# Designing a nanobody against an MTTase N-terminal domain

The target is the MTTase N-terminal domain of tRNA-2-methylthio-N(6)-dimethylallyladenosine synthase from Rhodopseudomonas palustris.

Target sequence: RKLHIKSFGCQMNVYDAQRMVDALAPEGFVETANADEADLVILNTCHIREKASEKVYSELGRLRVAKDEAALQGRRMNIAVAGCVAQAEGAEIIRRQPAVDVVVGPQSYHHLPQLLAEAAR

Starting nanobody, numbered sequentially along the chain: EVQLVESGGGLVQPGGSLTLSCAASGFSIKGLTLAWYRQAPGKKRELVAGIDDGRITEYMDSVKGRFTISRDNAKNSVYLQMNSLRAEDTAVYYCAAIEERDGVVLPYWGQGTLVTVSS

In silico complex, binder last:
Amino acid sequence: RKLHIKSFGCQMNVYDAQRMVDALAPEGFVETANADEADLVILNTCHIREKASEKVYSELGRLRVAKDEAALQGRRMNIAVAGCVAQAEGAEIIRRQPAVDVVVGPQSYHHLPQLLAEAAR
Amino acid sequence: EVQLVESGGGLVQPGGSLTLSCAASGFSIKGLTLAWYRQAPGKKRELVAGIDDGRITEYMDSVKGRFTISRDNAKNSVYLQMNSLRAEDTAVYYCAAIEERDGVVLPYWGQGTLVTVSS
Repeated sequence: RKLHIKSFGCQMNVYDAQRMVDALAPEGFVETANADEADLVILNTCHIREKASEKVYSELGRLRVAKDEAALQGRRMNIAVAGCVAQAEGAEIIRRQPAVDVVVGPQSYHHLPQLLAEAAR
Repeated sequence: EVQLVESGGGLVQPGGSLTLSCAASGFSIKGLTLAWYRQAPGKKRELVAGIDDGRITEYMDSVKGRFTISRDNAKNSVYLQMNSLRAEDTAVYYCAAIEERDGVVLPYWGQGTLVTVSS
């Protein structure tokens, strides 16, 4: 299975991205640079100002289209939102973009394999 | 097993009314945000109405005054009363429960119920 992590902004997100890669590696996820071929795309967000949340929602719109296109080809693509915007916005992310399968804050990255299994139901 | 099951969809004439029901099993809706979404063919899924645990409601502009969301925690159910239906309301309607705890947000979705508004 292929994983793409898109990180917004600051260098601190690099450490969180690696934690998520490490948490998912036992589940058979391998990183890809190409979101279009990914079975899971994680939008890794930085702790930033309110304008950054609109950039997150703009990118989620693009990911929804990619998820719909994958579905037309019989492939399921999951979308997760992680990081500080995930923590700050919470349920609002799914309310505004129902294509998102899971939102996970920085303290819960070790739960990612379980959360993705629950979302896949 | 966690499930949401919608019912009450069907064919109705313009100006008519329907009540959609959504029964949750395997979890309690108490404390959760509940919502109805709809998806017409070729369109993205959109929020129709939401209700939080304090019973604060919100509605998309085109349904305000016509649709009413409600919840009954004792029956573990959420409802959508749809009045003055229009052809544009034709869609598959989905019930959603949004669980938020410990820095995690996880949606639960029903399978959908079809509402057709047609002469």

All structures and effects on binding here are computed, not measured.

## The CDR loops

Q: What does S28T+R55G+E99D+L106I, spanning all three CDRs, do?

A: It scores about level with the starting design, which remains the template. Binder positions 28, 55 and 99 make no lasting contact before or after. In CDR3, I106 trades leucine's packing against target V102 and E118 for target L115, while binder I98 leaves target A91.

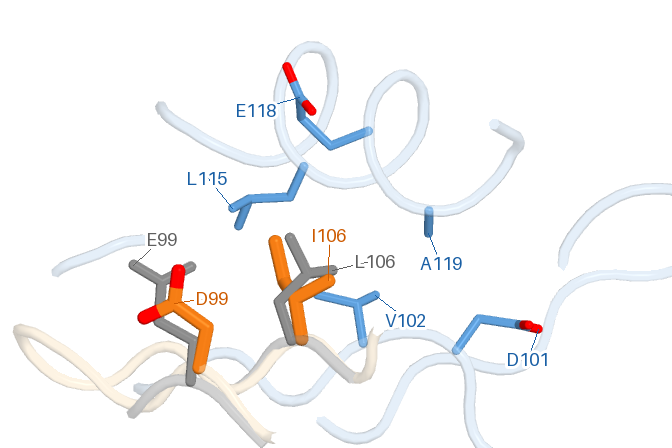
L106I and E99D, with old side chains gray, new ones orange, and target residues including V102, L115 and E118 blue. The close-ups each come from a single predicted structure, whose polar contacts are dashed; a bond that most other predictions lack is treated as absent in the text.

Q: How does V105I in CDR3 fare?

A: It is predicted to bind far worse. Binder V105 nestles among target G90, A91, I94 and V103, and pairs its backbone with that of V103. With isoleucine, the binder has no reliable placement. The longer branched shape may fit poorly, but the contacts cannot confirm this.

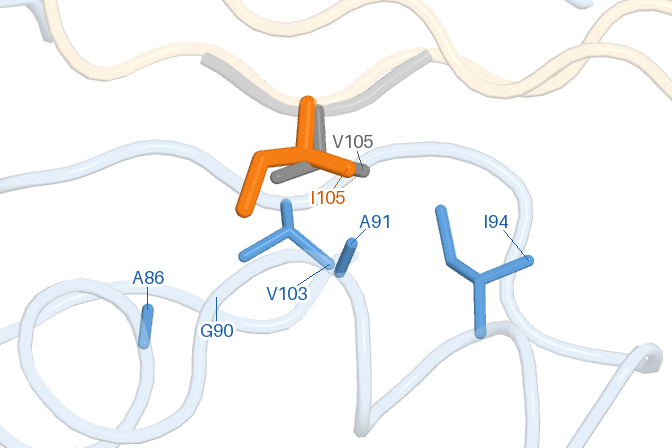
V105I beside target A86, G90, A91, I94 and V103.

Q: What about E58H in CDR2?

A: The score is essentially unchanged, and the template stays. Histidine gives up the salt bridge to target R95, and binder Y37, I98 and L106 lose contacts with target R95, A91 and E118, respectively. The bridge seems dispensable in this template.

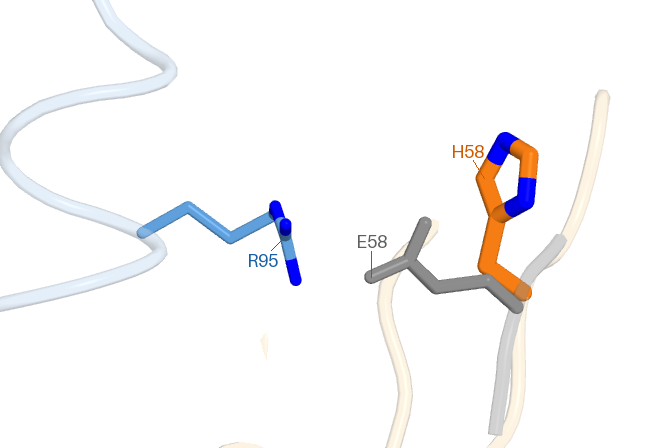
E58H near target R95.

Q: What follows from E100M+G103N+V104Y+P107V in CDR3?

A: This candidate scores far below the template. Binder E100 and G103 originally hydrogen-bond to the target backbone at A91 and G105, while binder V104 meets target L115 and P107 meets target I94 and D101. No convincing complex emerges afterward, and no single mutation can be blamed.

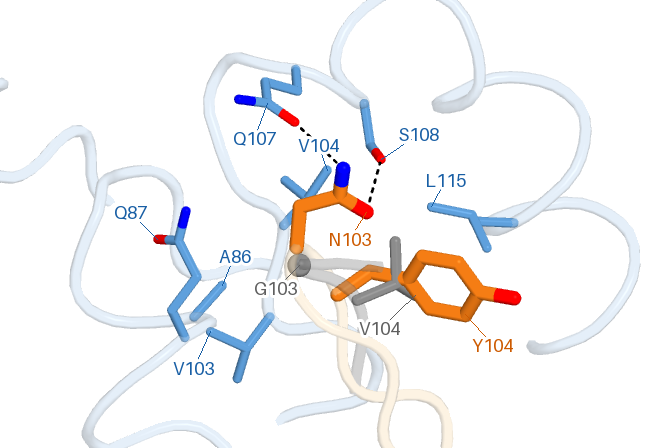
G103N and V104Y with target Q87, Q107, S108 and L115.

Q: And E100Y+G103Q+V104I+V105K, in the same loop?

A: Predicted binding is far worse, with no dependable pose. Putting lysine into the largely nonpolar site of binder V105 is a plausible cost, though the other mutations may contribute.

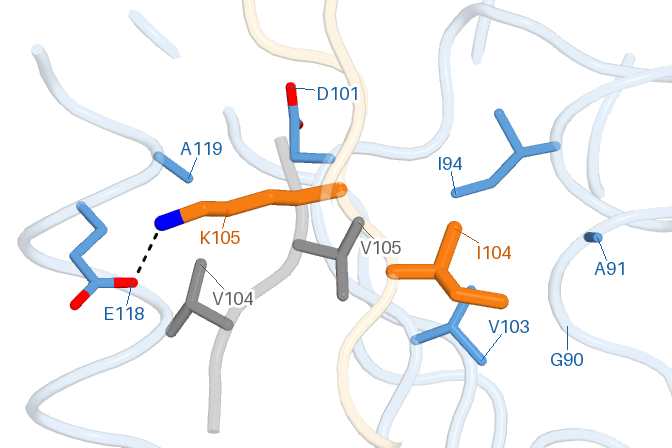
V105K and V104I near target A91, I94 and V103, with the old binder overlaid on the new pose.

Q: How does E58Y+I98Y+E100V+P107Y, across CDR2 and CDR3, compare?

A: It scores far below the template. The replaced residues touch target R95, A91, I94 and D101. Three tyrosines might crowd this surface, but the new placement is too uncertain to tell.

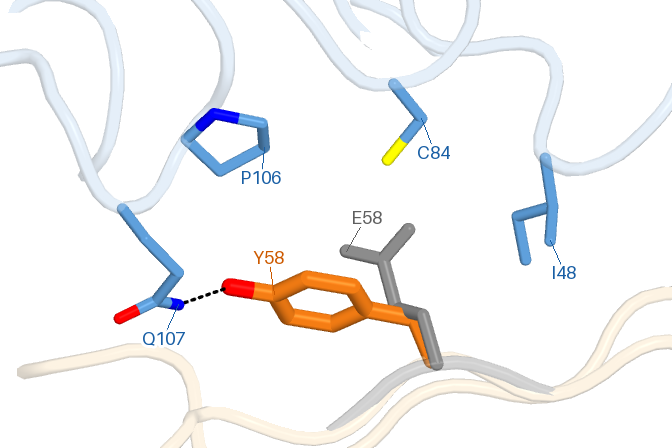
E58Y with target I48, C84, P106 and Q107, the old binder superposed on the new pose.

Q: What happens with E58W+G103W+V104F+P107S, in those same loops?

A: It too is predicted to bind far worse. The binder's partners for target R95, G105, L115 and I94 all change together, and without a trustworthy pose the cause stays unresolved.

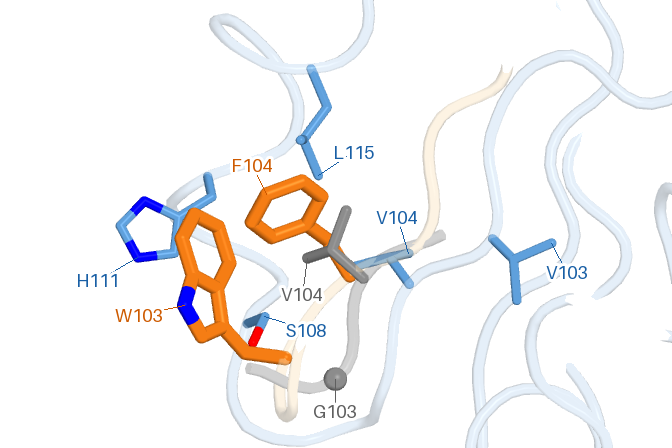
G103W and V104F beside target V103, V104, S108, H111 and L115.

## CDR3 along the target's strand

Q: What does V105W in CDR3 do?

A: It scores above the template and takes its place. Tryptophan keeps the backbone pairing with target V103 and the packing against G90, A91 and V103, while exchanging target I94 for Q87. Binder L106 loses target E118. Given the isoleucine result, the benefit probably comes from the flat ring's shape and reach more than from added bulk.

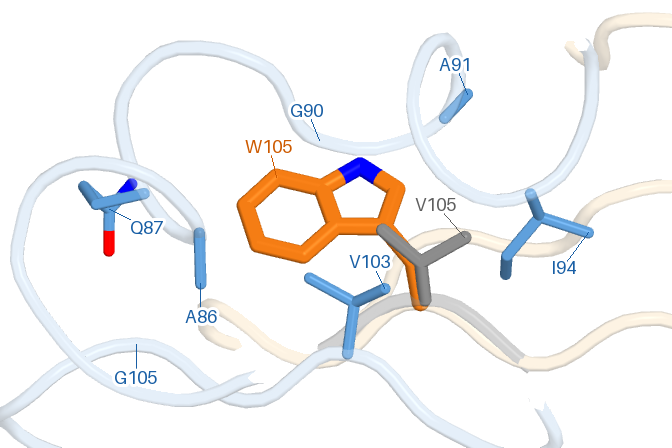
V105W among target Q87, G90, A91, I94 and V103.

Q: How does W105F compare?

A: Phenylalanine is predicted to bind worse, so W105 stays. The smaller ring retains tryptophan's contacts except target Q87, suggesting that this reach matters. Other changes complicate the picture: for instance, binder P107 loses target D101, while binder Y108 gains a hydrogen bond to target R121.

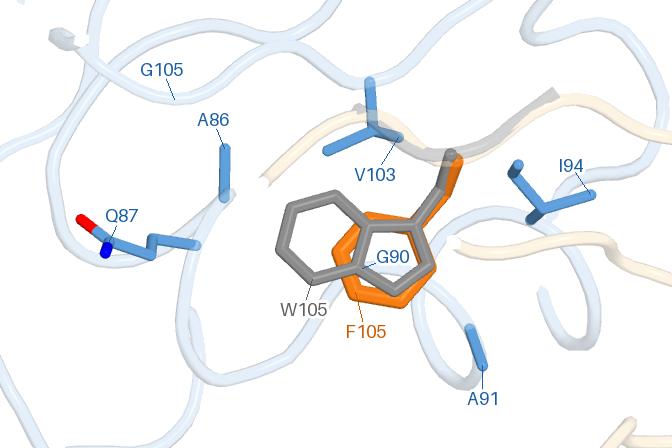
W105F among target Q87, G90, A91 and V103.

Q: What comes of T33R+D102Q+G103Y+P107H in CDR1 and CDR3?

A: It scores slightly below the template and is set aside. Binder Q102 and Y103 preserve their backbone hydrogen bonds, Y103 adds packing against target Q87 and Q107, and binder H107 adds hydrogen bonds to target P98, V100, D101 and R121. However, where binder T33 only grazes target R95, R33 presses a like charge against it, and binder Y37 and E58 lose their bonds to R95. That disruption may cancel the gains.

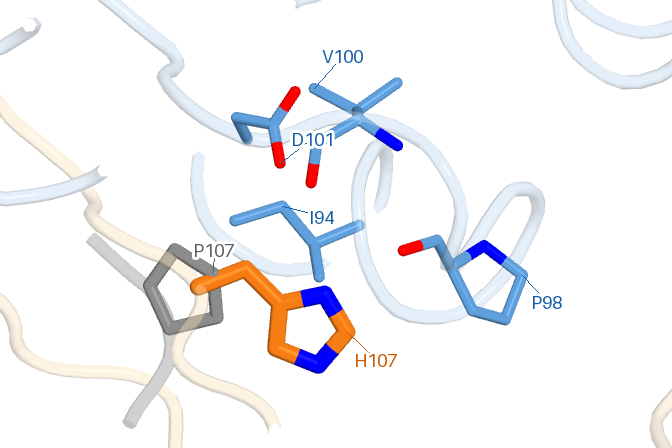
P107H with target I94, P98, V100 and D101.

## CDR3 beside the helix bearing target L115 and E118

Q: How does S28T+G54R+V104S+L106I, across all three CDRs, fare?

A: This candidate is predicted to bind better, and all four mutations enter the template. Binder positions 28 and 54 still lack stable contacts, and S104 rests against target L115 as valine does. Binder I106 keeps target V102 and adds L115 and E118. That broader packing may help, but it is not isolated, and L106I also appears in the neutral first candidate.

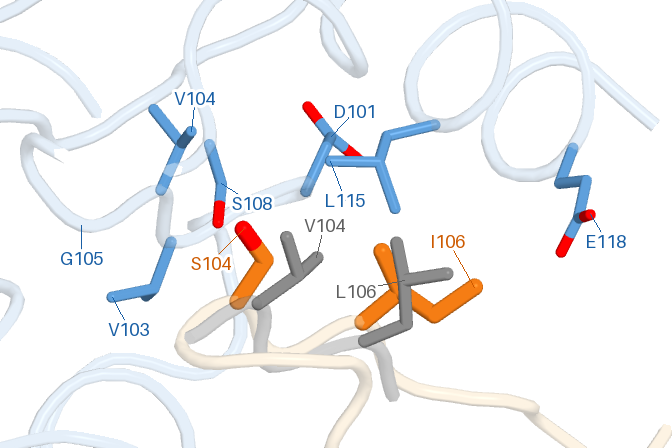
L106I and V104S near target V104, S108, L115 and E118.

Q: What about S104D in CDR3?

A: It scores far below the template, and the binder cannot be placed with confidence. Serine lies against the nonpolar target L115, where shielding a carboxylate from water would probably be costly.

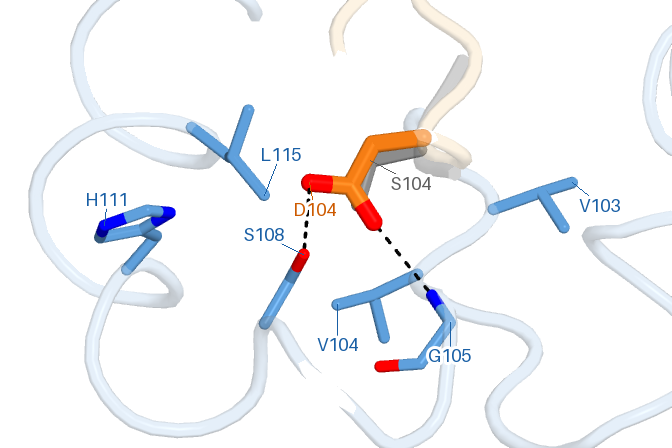
S104D beside target S108, H111 and L115.

Q: And S104Y?

A: Predicted binding is worse, so serine stays. Tyrosine touches target V104 and H111 as well as L115. Yet binder R101 loses its salt bridge to target E118, binder D102 its hydrogen bond to target S108, and binder I106 shifts from target V102 to A119. The ring seems to gain contact at its neighbors' expense.

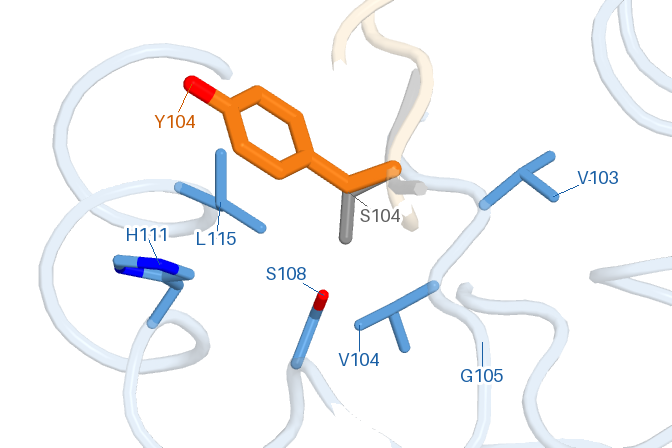
S104Y beside target V104, S108, H111 and L115.

Q: What does E99D in CDR3 do alone?

A: It scores above the template and is carried forward. Binder E99 sits near the like charge of target E118, whereas the shorter aspartate has no persistent contact, so reduced repulsion is a likely explanation. The starting design lacks that close approach, which may be why the first candidate shows no gain. Meanwhile, binder K44 nears the like charge of target R64.

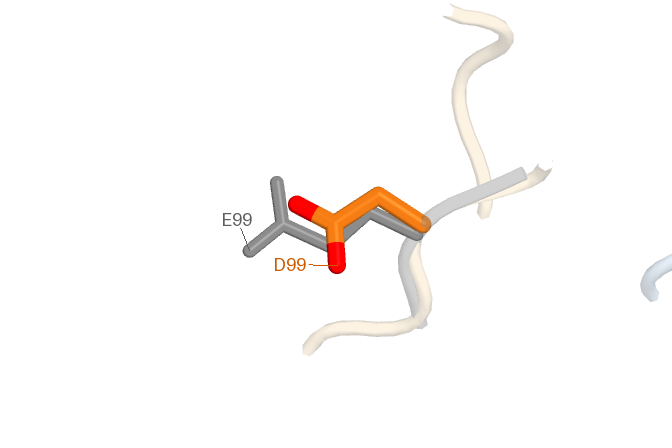
E99D, with no target residue close enough to draw.

## CDR2 at target R95

Q: How does E58D in CDR2 compare?

A: It is predicted to bind slightly better and joins the template. Both acids form a salt bridge with target R95, and binder D102 now also touches target H111. The shorter side chain may suit the spacing a little more closely.

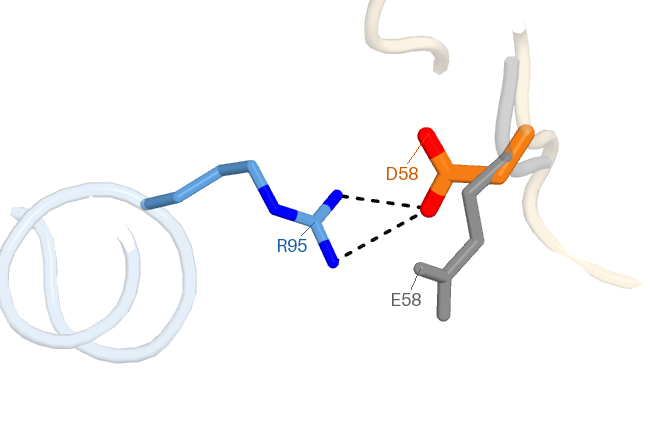
E58D with target R95.

## CDR3 against the target's helices

Q: What happens with W105K in CDR3?

A: The candidate scores far below the template, with no credible pose. Lysine substitutes a flexible, charged chain for the ring lying against target Q87, G90, A91 and V103, presumably a poor match for this uncharged patch.

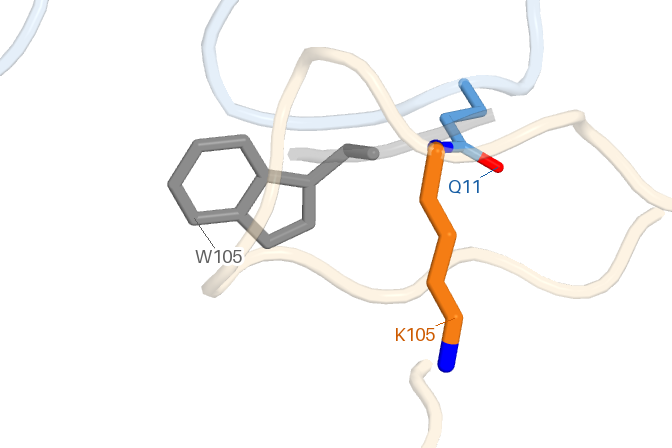
W105K with target Q11, the old binder overlaid on the new pose.

Q: And W105V, restoring the starting residue?

A: It is predicted to bind far worse. Valine keeps the backbone pairing and regains target I94 but loses Q87. Binder Y37 and D102 also lose packing against target R95 and H111, which a new hydrogen bond from binder S104 to target S108 apparently cannot offset. This again points to the value of tryptophan's reach.

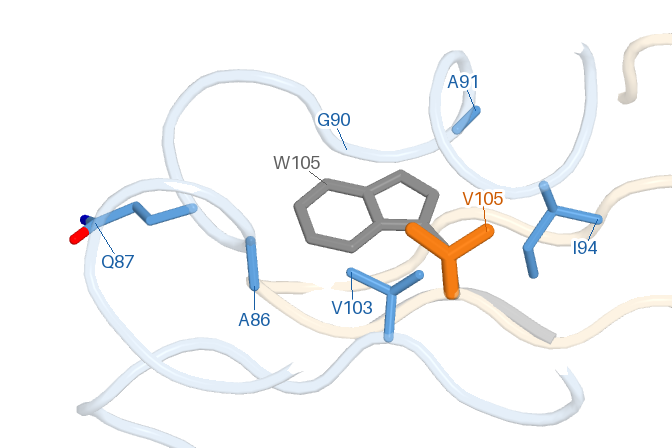
W105V among target Q87, G90, A91, I94 and V103.

Q: What does R101N in CDR3 do?

A: It scores far below the template and yields no reliable complex. Arginine lays its long side chain against target L115 and forms a salt bridge with target E118. Short, neutral asparagine probably can do neither.

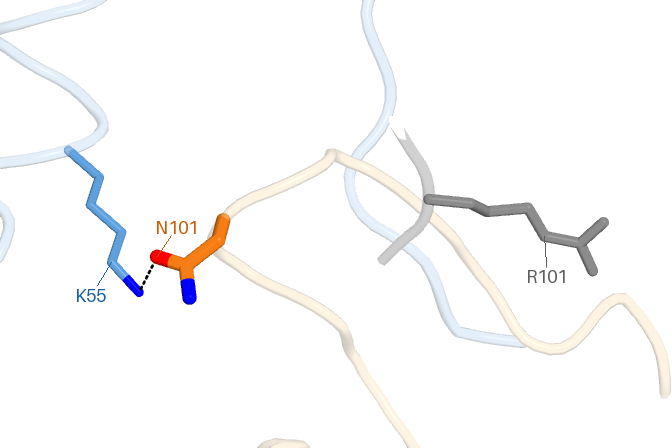
R101N with target K55, the old binder superposed on the new pose.

## The whole interface

The best design is S28T+G54R+E58D+E99D+V104S+V105W+L106I, predicted to bind far better than the starting nanobody, with a confidently modelled interface.

Final sequence: EVQLVESGGGLVQPGGSLTLSCAASGFTIKGLTLAWYRQAPGKKRELVAGIDDRRITDYMDSVKGRFTISRDNAKNSVYLQMNSLRAEDTAVYYCAAIDERDGSWIPYWGQGTLVTVSS

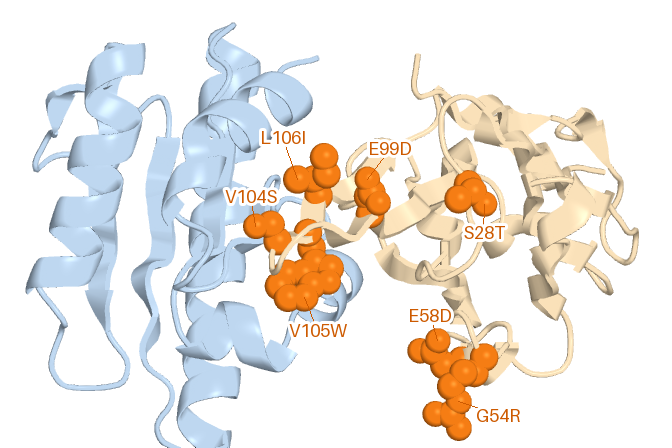
The final complex, with the target pale blue, the binder pale orange, and side chains that differ from the start as orange spheres.

The predictions favor a CDR3 whose backbone pairs with target G105 and V103 through binder positions 103 and 105. Tryptophan is preferred at binder 105, where it reaches target Q87; valine, isoleucine, phenylalanine and lysine all do less well. Facing target L115 and E118, the favored binder has a long, positive R101, a small, neutral residue at 104 and the shorter acid at 99. Hydrophobic I106 also packs there, though its individual benefit is unproven.

At target R95, binder D58 is a slight preference. Binder I98 and P107 cover target I94, and framework residues Y37, R45 and W109 surround target P98, although none is tested alone.

The predictions argue against lysine at binder 105, aspartate or tyrosine at 104, replacing R101 with asparagine and, more tentatively, positive charge beside target R95. They also disfavor the candidates that put several bulkier residues into the interface at once, and they suggest that new contacts count for little when existing ones are disturbed.